The target is an ArsR-family transcriptional regulator from Treponema, or possibly one domain of it.

Target sequence: MSNKIDPVKLEQAQYEFKVCVPIFIALGDTTRQKICLDLAAAGTEGINVADLSGKTILSRPAISHHLKVLKDCGIVEPIKKGTQIFYRLRLKDSLVPMKKLIDTVEEILSEENSAEEP

Starting binder, a 73-residue minibinder: SKKEELMKKVEDFAEKLEELAEEKGDEDGKKAIKVVQIILEKLKEEEGDSDEVIKILQSMFNFLFYFYILLLQ

In silico complex, binder last:
Amino acid sequence: MSNKIDPVKLEQAQYEFKVCVPIFIALGDTTRQKICLDLAAAGTEGINVADLSGKTILSRPAISHHLKVLKDCGIVEPIKKGTQIFYRLRLKDSLVPMKKLIDTVEEILSEENSAEEP
Amino acid sequence: SKKEELMKKVEDFAEKLEELAEEKGDEDGKKAIKVVQIILEKLKEEEGDSDEVIKILQSMFNFLFYFYILLLQ
């Protein structure tokens, strides 16, 4: 009775999780995780595909494919520097749905903890 | 077992991130990590290595990884 999760909150959490699924899929690959760490180390200046491929055993076309997957879900962004294209992390837009999911789950968990059980 | 291996990976990663989030004073990171740790405790109480539990653990790892790269910014 009092230990049941509010079905409205649960349905909201399920929806918010679905919104985040593309991010989870993009990050569920060890190669893309490594690329994200290399991008984090490069900072706001970013890094081009040639230099990024020098940090891994992957070919430049393979790196470009992984960068496209990350770009399409809003984790990285390209930056034009003259005739070259650099990539860097850009998380501000993807953080919005992630924070919403966290807040909803936290509310559900807080409701469970405040329920009294003899 | 596969469930126990994934749970340990997620738990260890959450501990690492908890230290980093404290260092950086990142409230979003701290909240996300706490949520993961509570869900892990609930999963320990459940029996079974169903495909759904495995997918939840993999999603939790990817969730933590997102906050890891955010904290490195």

The site is mostly helical and largely nonpolar. Target residues F24, L27, L91, L95, M98 and I102 form its middle, with C36, L37, A40 and L89 to one side. On the other side, V105 and L109 lie among the charged K99, D103, E106 and E112. The binder meets this surface mainly with its second and third helices. All structures and outcomes here reflect a prediction model's assessment of the interface, and none is a laboratory measurement. Each mutant is made from the running best, initially the starting binder, and compared with it.

The first mutant carries L70->S in binder helix 3, where the leucine rests against target L91 and L95. Predicted affinity falls sharply. The serine only grazes L91 and no longer reaches L95, which suggests that a small polar side chain is a poor cover for these leucines.

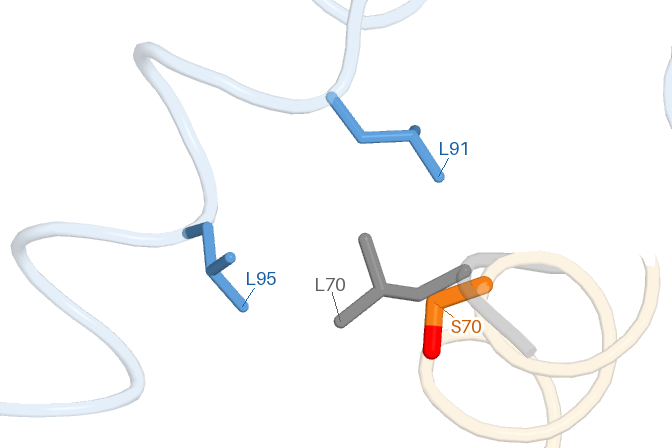
Binder L70->S beside target L91 and L95, with the old side chain in gray, the new one in orange and target residues in blue. Throughout, dashed lines are the polar contacts of just the one model drawn; the discussion ignores those that don't recur across predictions.

Y66->L replaces a helix 3 tyrosine that contacts target I23, L27, L91, S94, L95 and M98, and hydrogen-bonds to S94 and the backbone of L91 and L95. The result is a large fall in predicted affinity, and the mutant cannot be placed reliably on the target. Leucine lacks both the reach of the ring and its hydroxyl, on which the starting interface appears to depend.

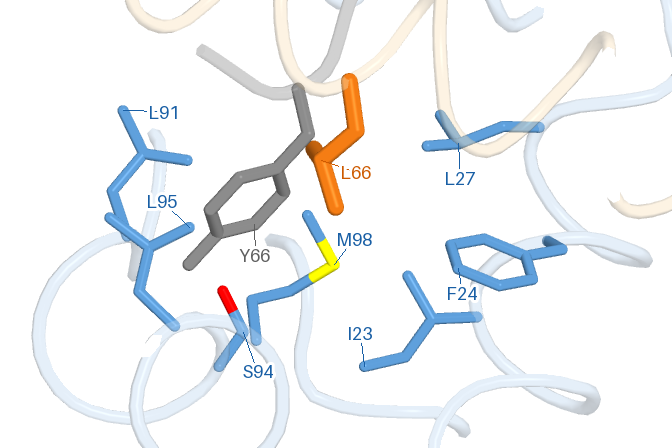
Binder Y66->L among target I23, L27, L91, S94, L95 and M98.

The next mutant pairs Y66->L with K34->R, at a helix 2 position that has no consistent contact with the target. Predicted affinity again falls far below the running best, and no clear binding mode emerges. Exchanging positive side chains outside the contact surface apparently does not make up for the missing tyrosine.

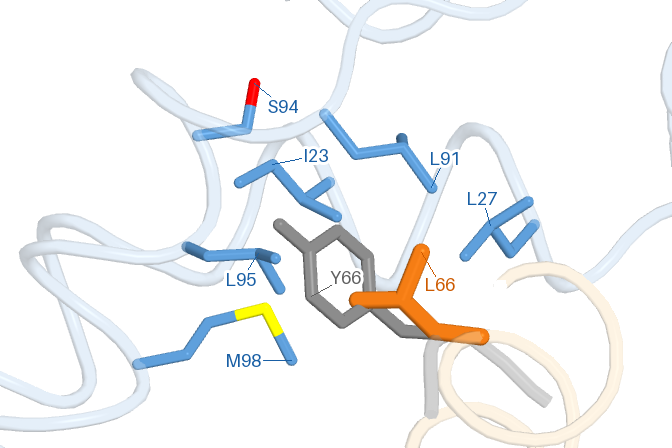
Binder Y66->L with target L27, L91, S94, L95 and M98.

Y66->L is then combined with N62->E. Binder N62, also in helix 3, lies against target F24 and L27 and hydrogen-bonds to the F24 backbone. Predicted affinity falls steeply, leaving the binder's placement uncertain. Because Y66->L alone already causes a large fall, this mutant says little about the glutamate.

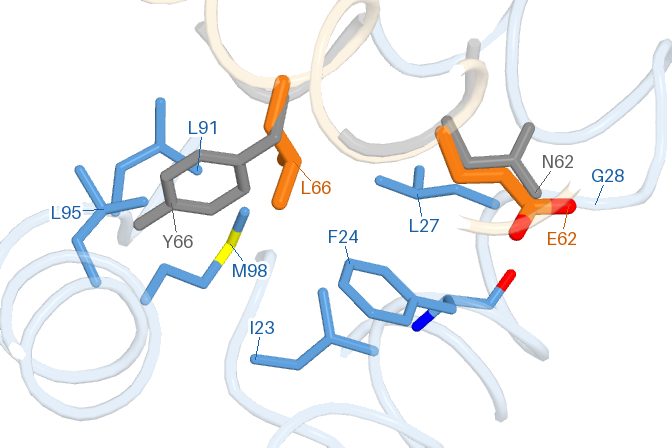
Binder Y66->L and N62->E near target F24, L27, G28, L91 and L95.

In another mutant, N62->E accompanies F63->T, which replaces a helix 3 ring lying against target F24, M98 and I102. Here too the fall in predicted affinity is large, with no dependable model of the complex. Losing the asparagine's backbone hydrogen bond along with the ring's nonpolar surface may be more than the starting binder can absorb, although the two effects cannot be separated.

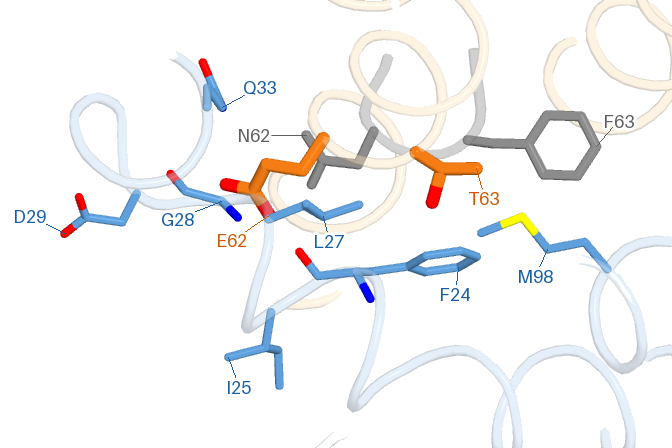
Binder N62->E and F63->T near target F24, L27, G28 and M98.

F63->W, on its own, enlarges the binder ring that meets target F24, M98 and I102. Predicted affinity falls by a wide margin, and the new contacts cannot be assigned. Aromatic character is thus not sufficient here, and the bulkier indole may not fit between the helices.

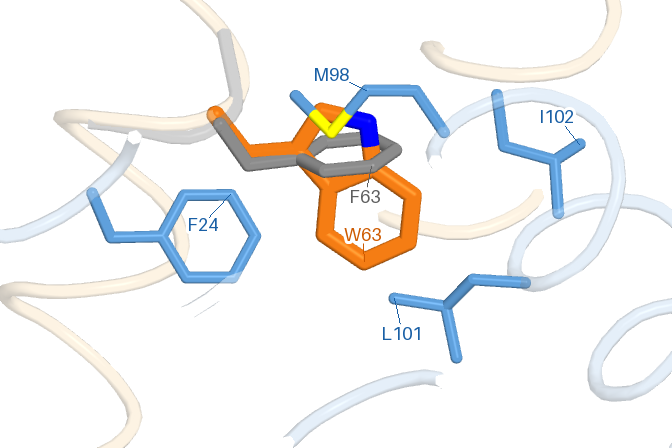
Binder F63->W beside target F24, M98, L101 and I102.

F63->P alters the same position together with F65->I, whose original ring extends from helix 3 to target L27, Q33, C36 and L37. The pair brings a steep fall in predicted affinity and no trustworthy bound arrangement. Proline lacks the backbone NH needed for helical hydrogen bonding, and isoleucine covers less surface than phenylalanine, so either could contribute.

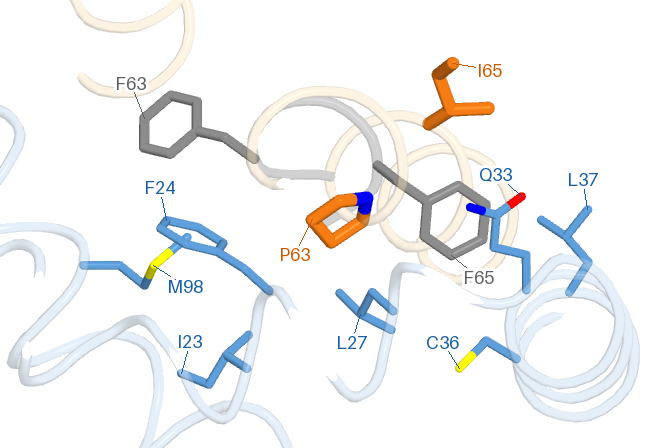
Binder F63->P and F65->I, laid onto the earlier design's pose, with target F24, L27, C36, L37 and M98.

F65->R changes that ring to a charged side chain, while I69->V shortens a helix 3 residue touching target C36, L89 and L91. Predicted affinity falls heavily, and the binder's position is unresolved. Placing a charge against target L27 and L37 is probably costly, and valine may leave a gap beside it.

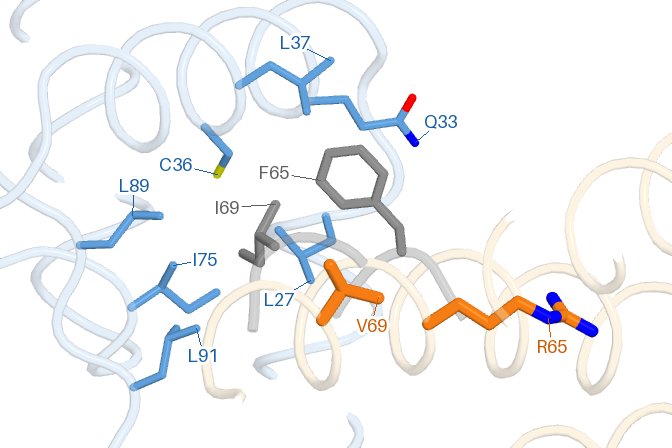
Binder F65->R and I69->V, laid onto the earlier design's pose, with target L27, C36, L37, L89 and L91.

L70->Y returns to the binder leucine that sits against target L91 and L95. Predicted affinity rises, and this mutant becomes the running best. The tyrosine touches the same target leucines, so the contacts alone do not explain the gain. Taken with the serine result, it suggests that a large side chain with a broad nonpolar face covers this patch best.

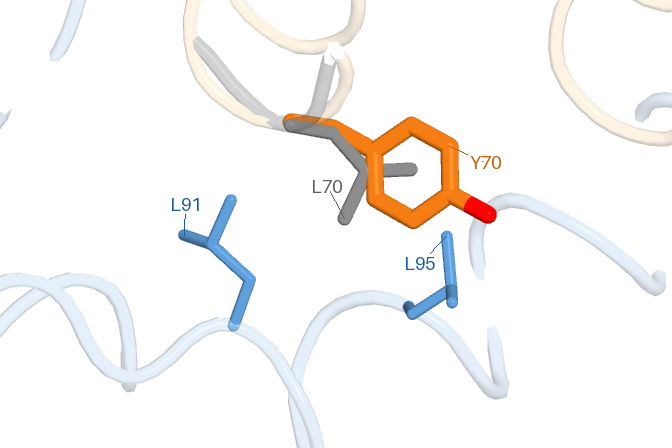
Binder L70->Y beside target L91 and L95.

With Y70 carried forward, the next mutant combines I39->L and F65->Q. Binder I39, in helix 2, only brushes target V105 and L109, whereas F65 lies against target L27, Q33, C36 and L37. A large fall in predicted affinity follows, without a well-defined complex. Replacing the ring with a polar amide is the likelier cause, though this mutant does not isolate it.

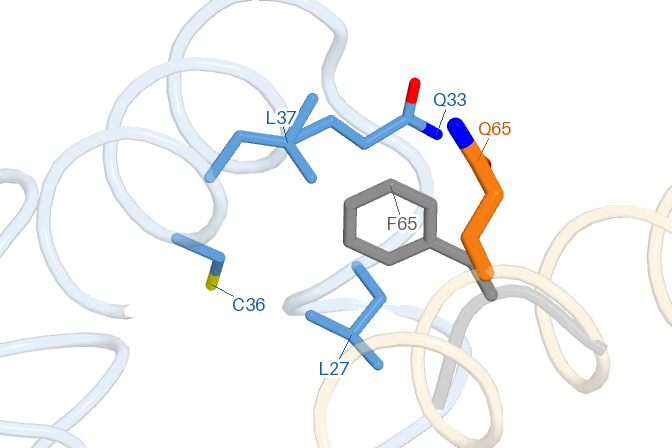
Binder F65->Q, laid onto the earlier design's pose, with target L27, Q33, C36 and L37.

I38->L and K42->R both lie in helix 2, where the original residues contact target L109 and the lysine also forms a salt bridge with target E112. Predicted affinity is essentially unchanged, and the substitutions are not kept. Binder L38 still meets L109, while R42 retains the salt bridge and trades its L109 contact for a hydrogen bond to target N113. Binder I39 also settles against target V105. Preserving a nonpolar side chain and a positive charge seems to make the two versions equivalent.

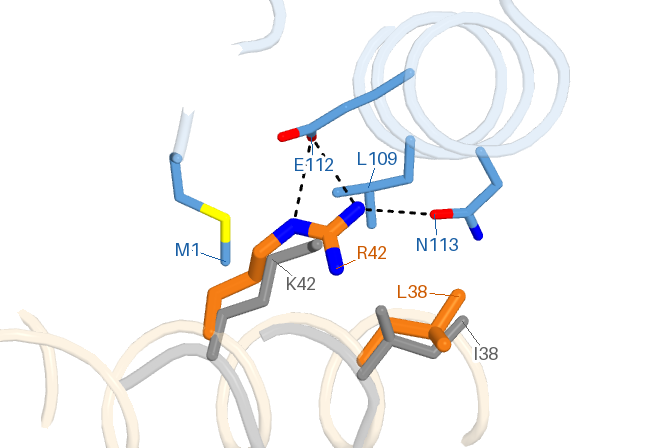
Binder I38->L and K42->R near target L109, E112 and N113.

F63->M and F65->K replace two helix 3 rings, the first facing target F24, M98 and I102 and the second facing target L27, Q33, C36 and L37. Predicted affinity falls far short of the running best, and no reliable contacts can be read. Methionine remains nonpolar, while lysine brings a charge to a mostly nonpolar patch. Lysine is therefore the more plausible cause, in line with the other mutants at position 65, but a share for methionine cannot be excluded.

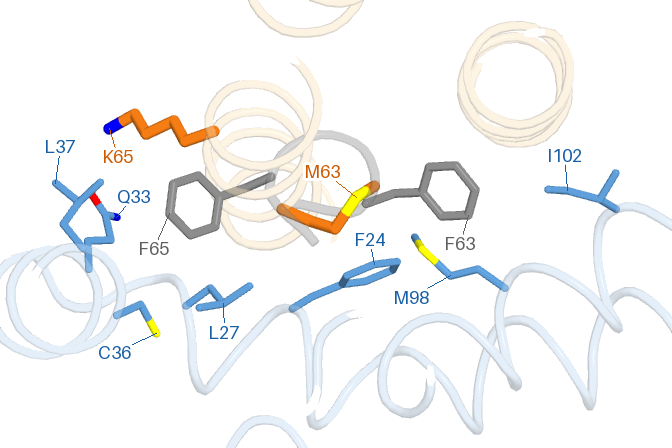
Binder F63->M and F65->K with target F24, L27, C36, L37, M98 and I102.

D28->F replaces a helix 2 aspartate that lies against target K99 and forms a salt bridge with it. It comes with S59->R, at a helix 3 serine touching target F17. Predicted affinity rises, and both substitutions join Y70 in the running best. Binder F28 gives up the salt bridge but rests on K99 and target I102, while R59 keeps the F17 contact. Elsewhere, binder V35 gains contact with I102, and binder F67 loses target L95 and I102. The new ring may gain more from covering nonpolar surface than the exposed charge pair provided, though the longer arginine could also contribute.

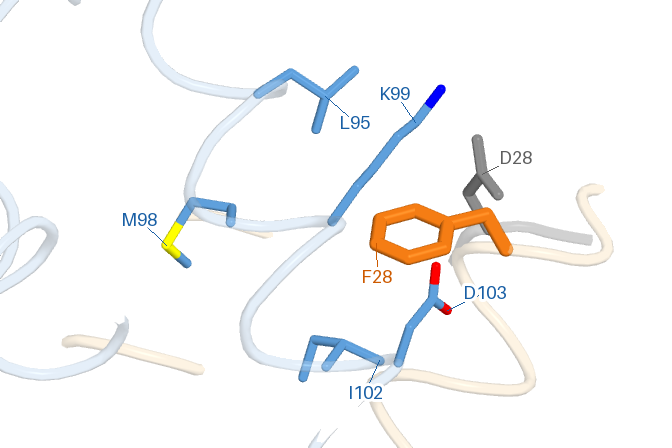
Binder D28->F near target L95, M98, K99, I102 and D103.

The pair N62->E and F63->T is now made in this background. As before, the asparagine touches target F24 and L27 and hydrogen-bonds to the F24 backbone, and the phenylalanine contacts target F24, M98 and I102. This time predicted affinity rises, and the mutant becomes the running best. Binder E62 lies against target F24 and G28 without the hydrogen bond, and T63 only skims F24 and M98. Binder F67 regains I102 as V35 loses it, and binder Q73 reaches target L91.

These contacts do not readily explain a gain. The same pair causes a large predicted loss in the starting binder, so its effect depends on one or more of F28, R59 and Y70. One possibility is that binder F28, by covering target I102, makes the ring at position 63 dispensable.

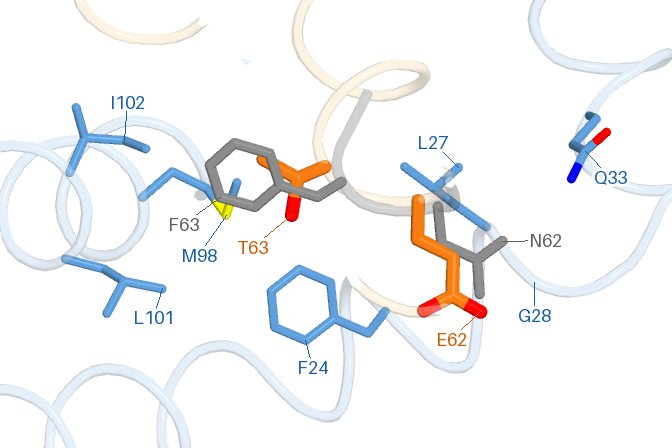
Binder N62->E and F63->T with target F24, L27, G28, M98 and I102.

Y66->L is next paired with I69->L. The tyrosine still sits among target I23, L27, L91, S94, L95 and M98 with its hydrogen bonds intact, and the isoleucine meets target C36, L89 and L91. Predicted affinity stays about level, so the running best is retained. Binder L66 keeps L27, S94, L95 and M98 but makes no hydrogen bonds, and L69 keeps C36 and L89. Binder E62 gains target L27, while binder L72 and Q73 lose target A40 and L91, respectively. The interface may now rely less on the tyrosine than it does in the starting binder, or L69 may compensate.

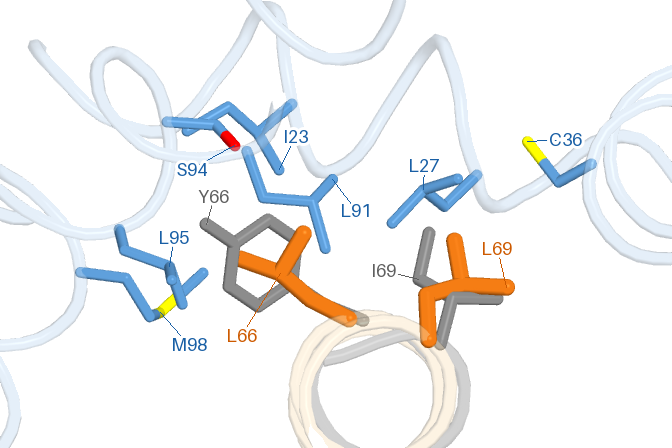
Binder Y66->L and I69->L among target L27, C36, L91, S94, L95 and M98.

F28->D restores the starting aspartate in place of the ring on target K99 and I102, and F61->Y adds a hydroxyl to a helix 3 residue in marginal contact with target Q33. Predicted affinity falls sharply, and the model finds no convincing placement. Since binder F61 is peripheral, loss of the F28 ring is the more likely reason, perhaps aggravated because position 63 no longer covers I102.

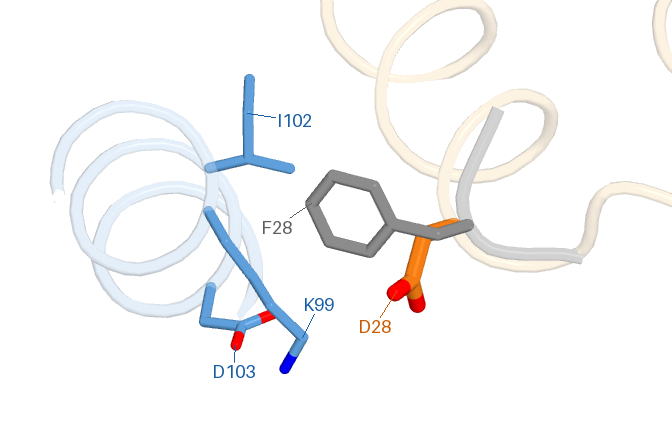
Binder F28->D, laid onto the earlier design's pose, with target K99, I102 and D103.

F28->D is also combined with Y66->L, changing both the ring on target K99 and I102 and the tyrosine that hydrogen-bonds around target S94. The fall in predicted affinity is large, and the bound arrangement is uncertain. Y66->L is tolerated alongside I69->L in this background, so the result again points toward binder F28, without isolating it.

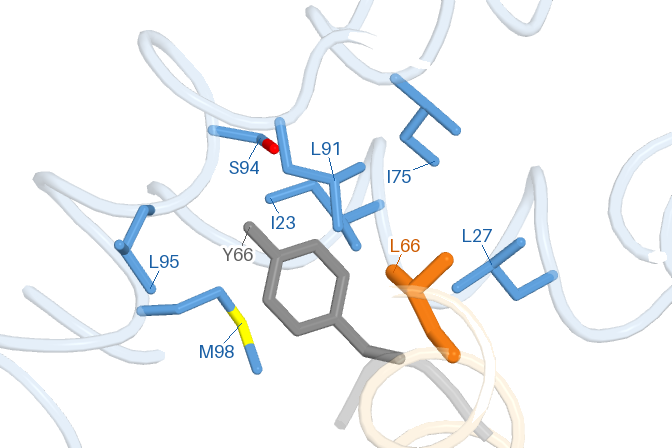
Binder Y66->L, laid onto the earlier design's pose, with target I23, L27, L91, S94, L95 and M98.

K42->R changes the lysine that touches target L109 and pairs with target E112, while Q73->L changes the binder's terminal loop residue, which rests on target L89 and L91. Predicted affinity falls steeply, with no settled position for the binder. K42->R is tolerated in an earlier mutant alongside I38->L, which makes Q73->L the likelier cause. A polar residue may suit the chain end, but the contacts offer no clear explanation.

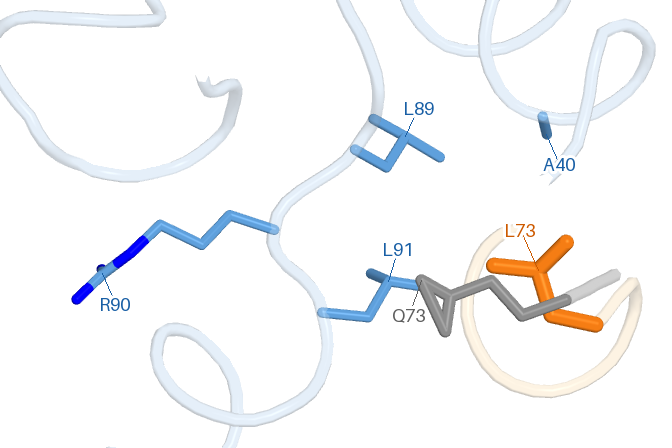
Binder Q73->L near target A40, L89, R90 and L91.

The best design overall carries D28->F, S59->R, N62->E, F63->T and L70->Y. Its predicted affinity is far above that of the starting binder, and its interface is modelled with confidence.

Final binder: SKKEELMKKVEDFAEKLEELAEEKGDEFGKKAIKVVQIILEKLKEEEGDSDEVIKILQRMFETLFYFYIYLLQ

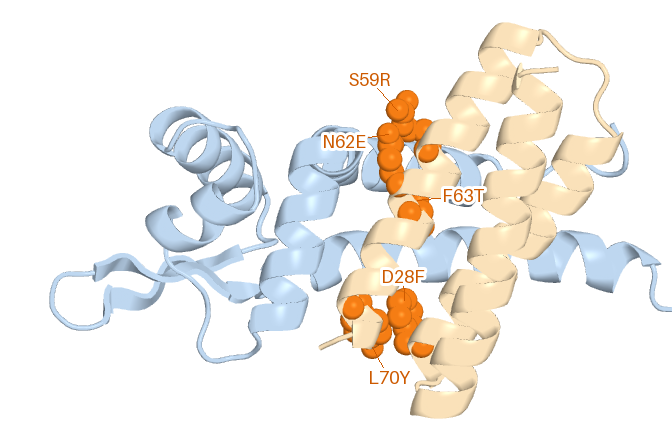
The final complex, with the target in pale blue, the binder in pale orange and side chains that differ from the start as orange spheres.

The predictions favor a binder whose helix 3 covers the target's nonpolar surface with large side chains. Binder F65 lies on target L27, C36 and L37, I69 on target C36, L89 and L91, and F67 on target M98 and I102. Binder Y66 adds hydrogen bonds to broad contact around target S94 and L95, and leucine matches it only in the final background, together with L69. At binder position 70, beside target L95, tyrosine is preferred to leucine, and leucine strongly to serine.

Along helix 2, the predictions favor F28 against target K99 and I102, as introduced with helix 3's R59 near target F17. The best design also keeps nonpolar binder residues at 32, 35 and 38, and positive charges at 31 and 42 opposite target D103 and E112. Binder E62 and T63 are favored as a pair only in the design that already has F28, R59 and Y70.

The predictions disfavor serine at binder position 70 and tryptophan at 63. They also disfavor every mutant that replaces F65, puts proline at 63, restores aspartate at 28 or puts leucine at 73, although each of these comes with a second substitution. Because the same substitutions can lower predicted affinity in one background and raise it in another, each preference is best rechecked when the rest of the interface changes.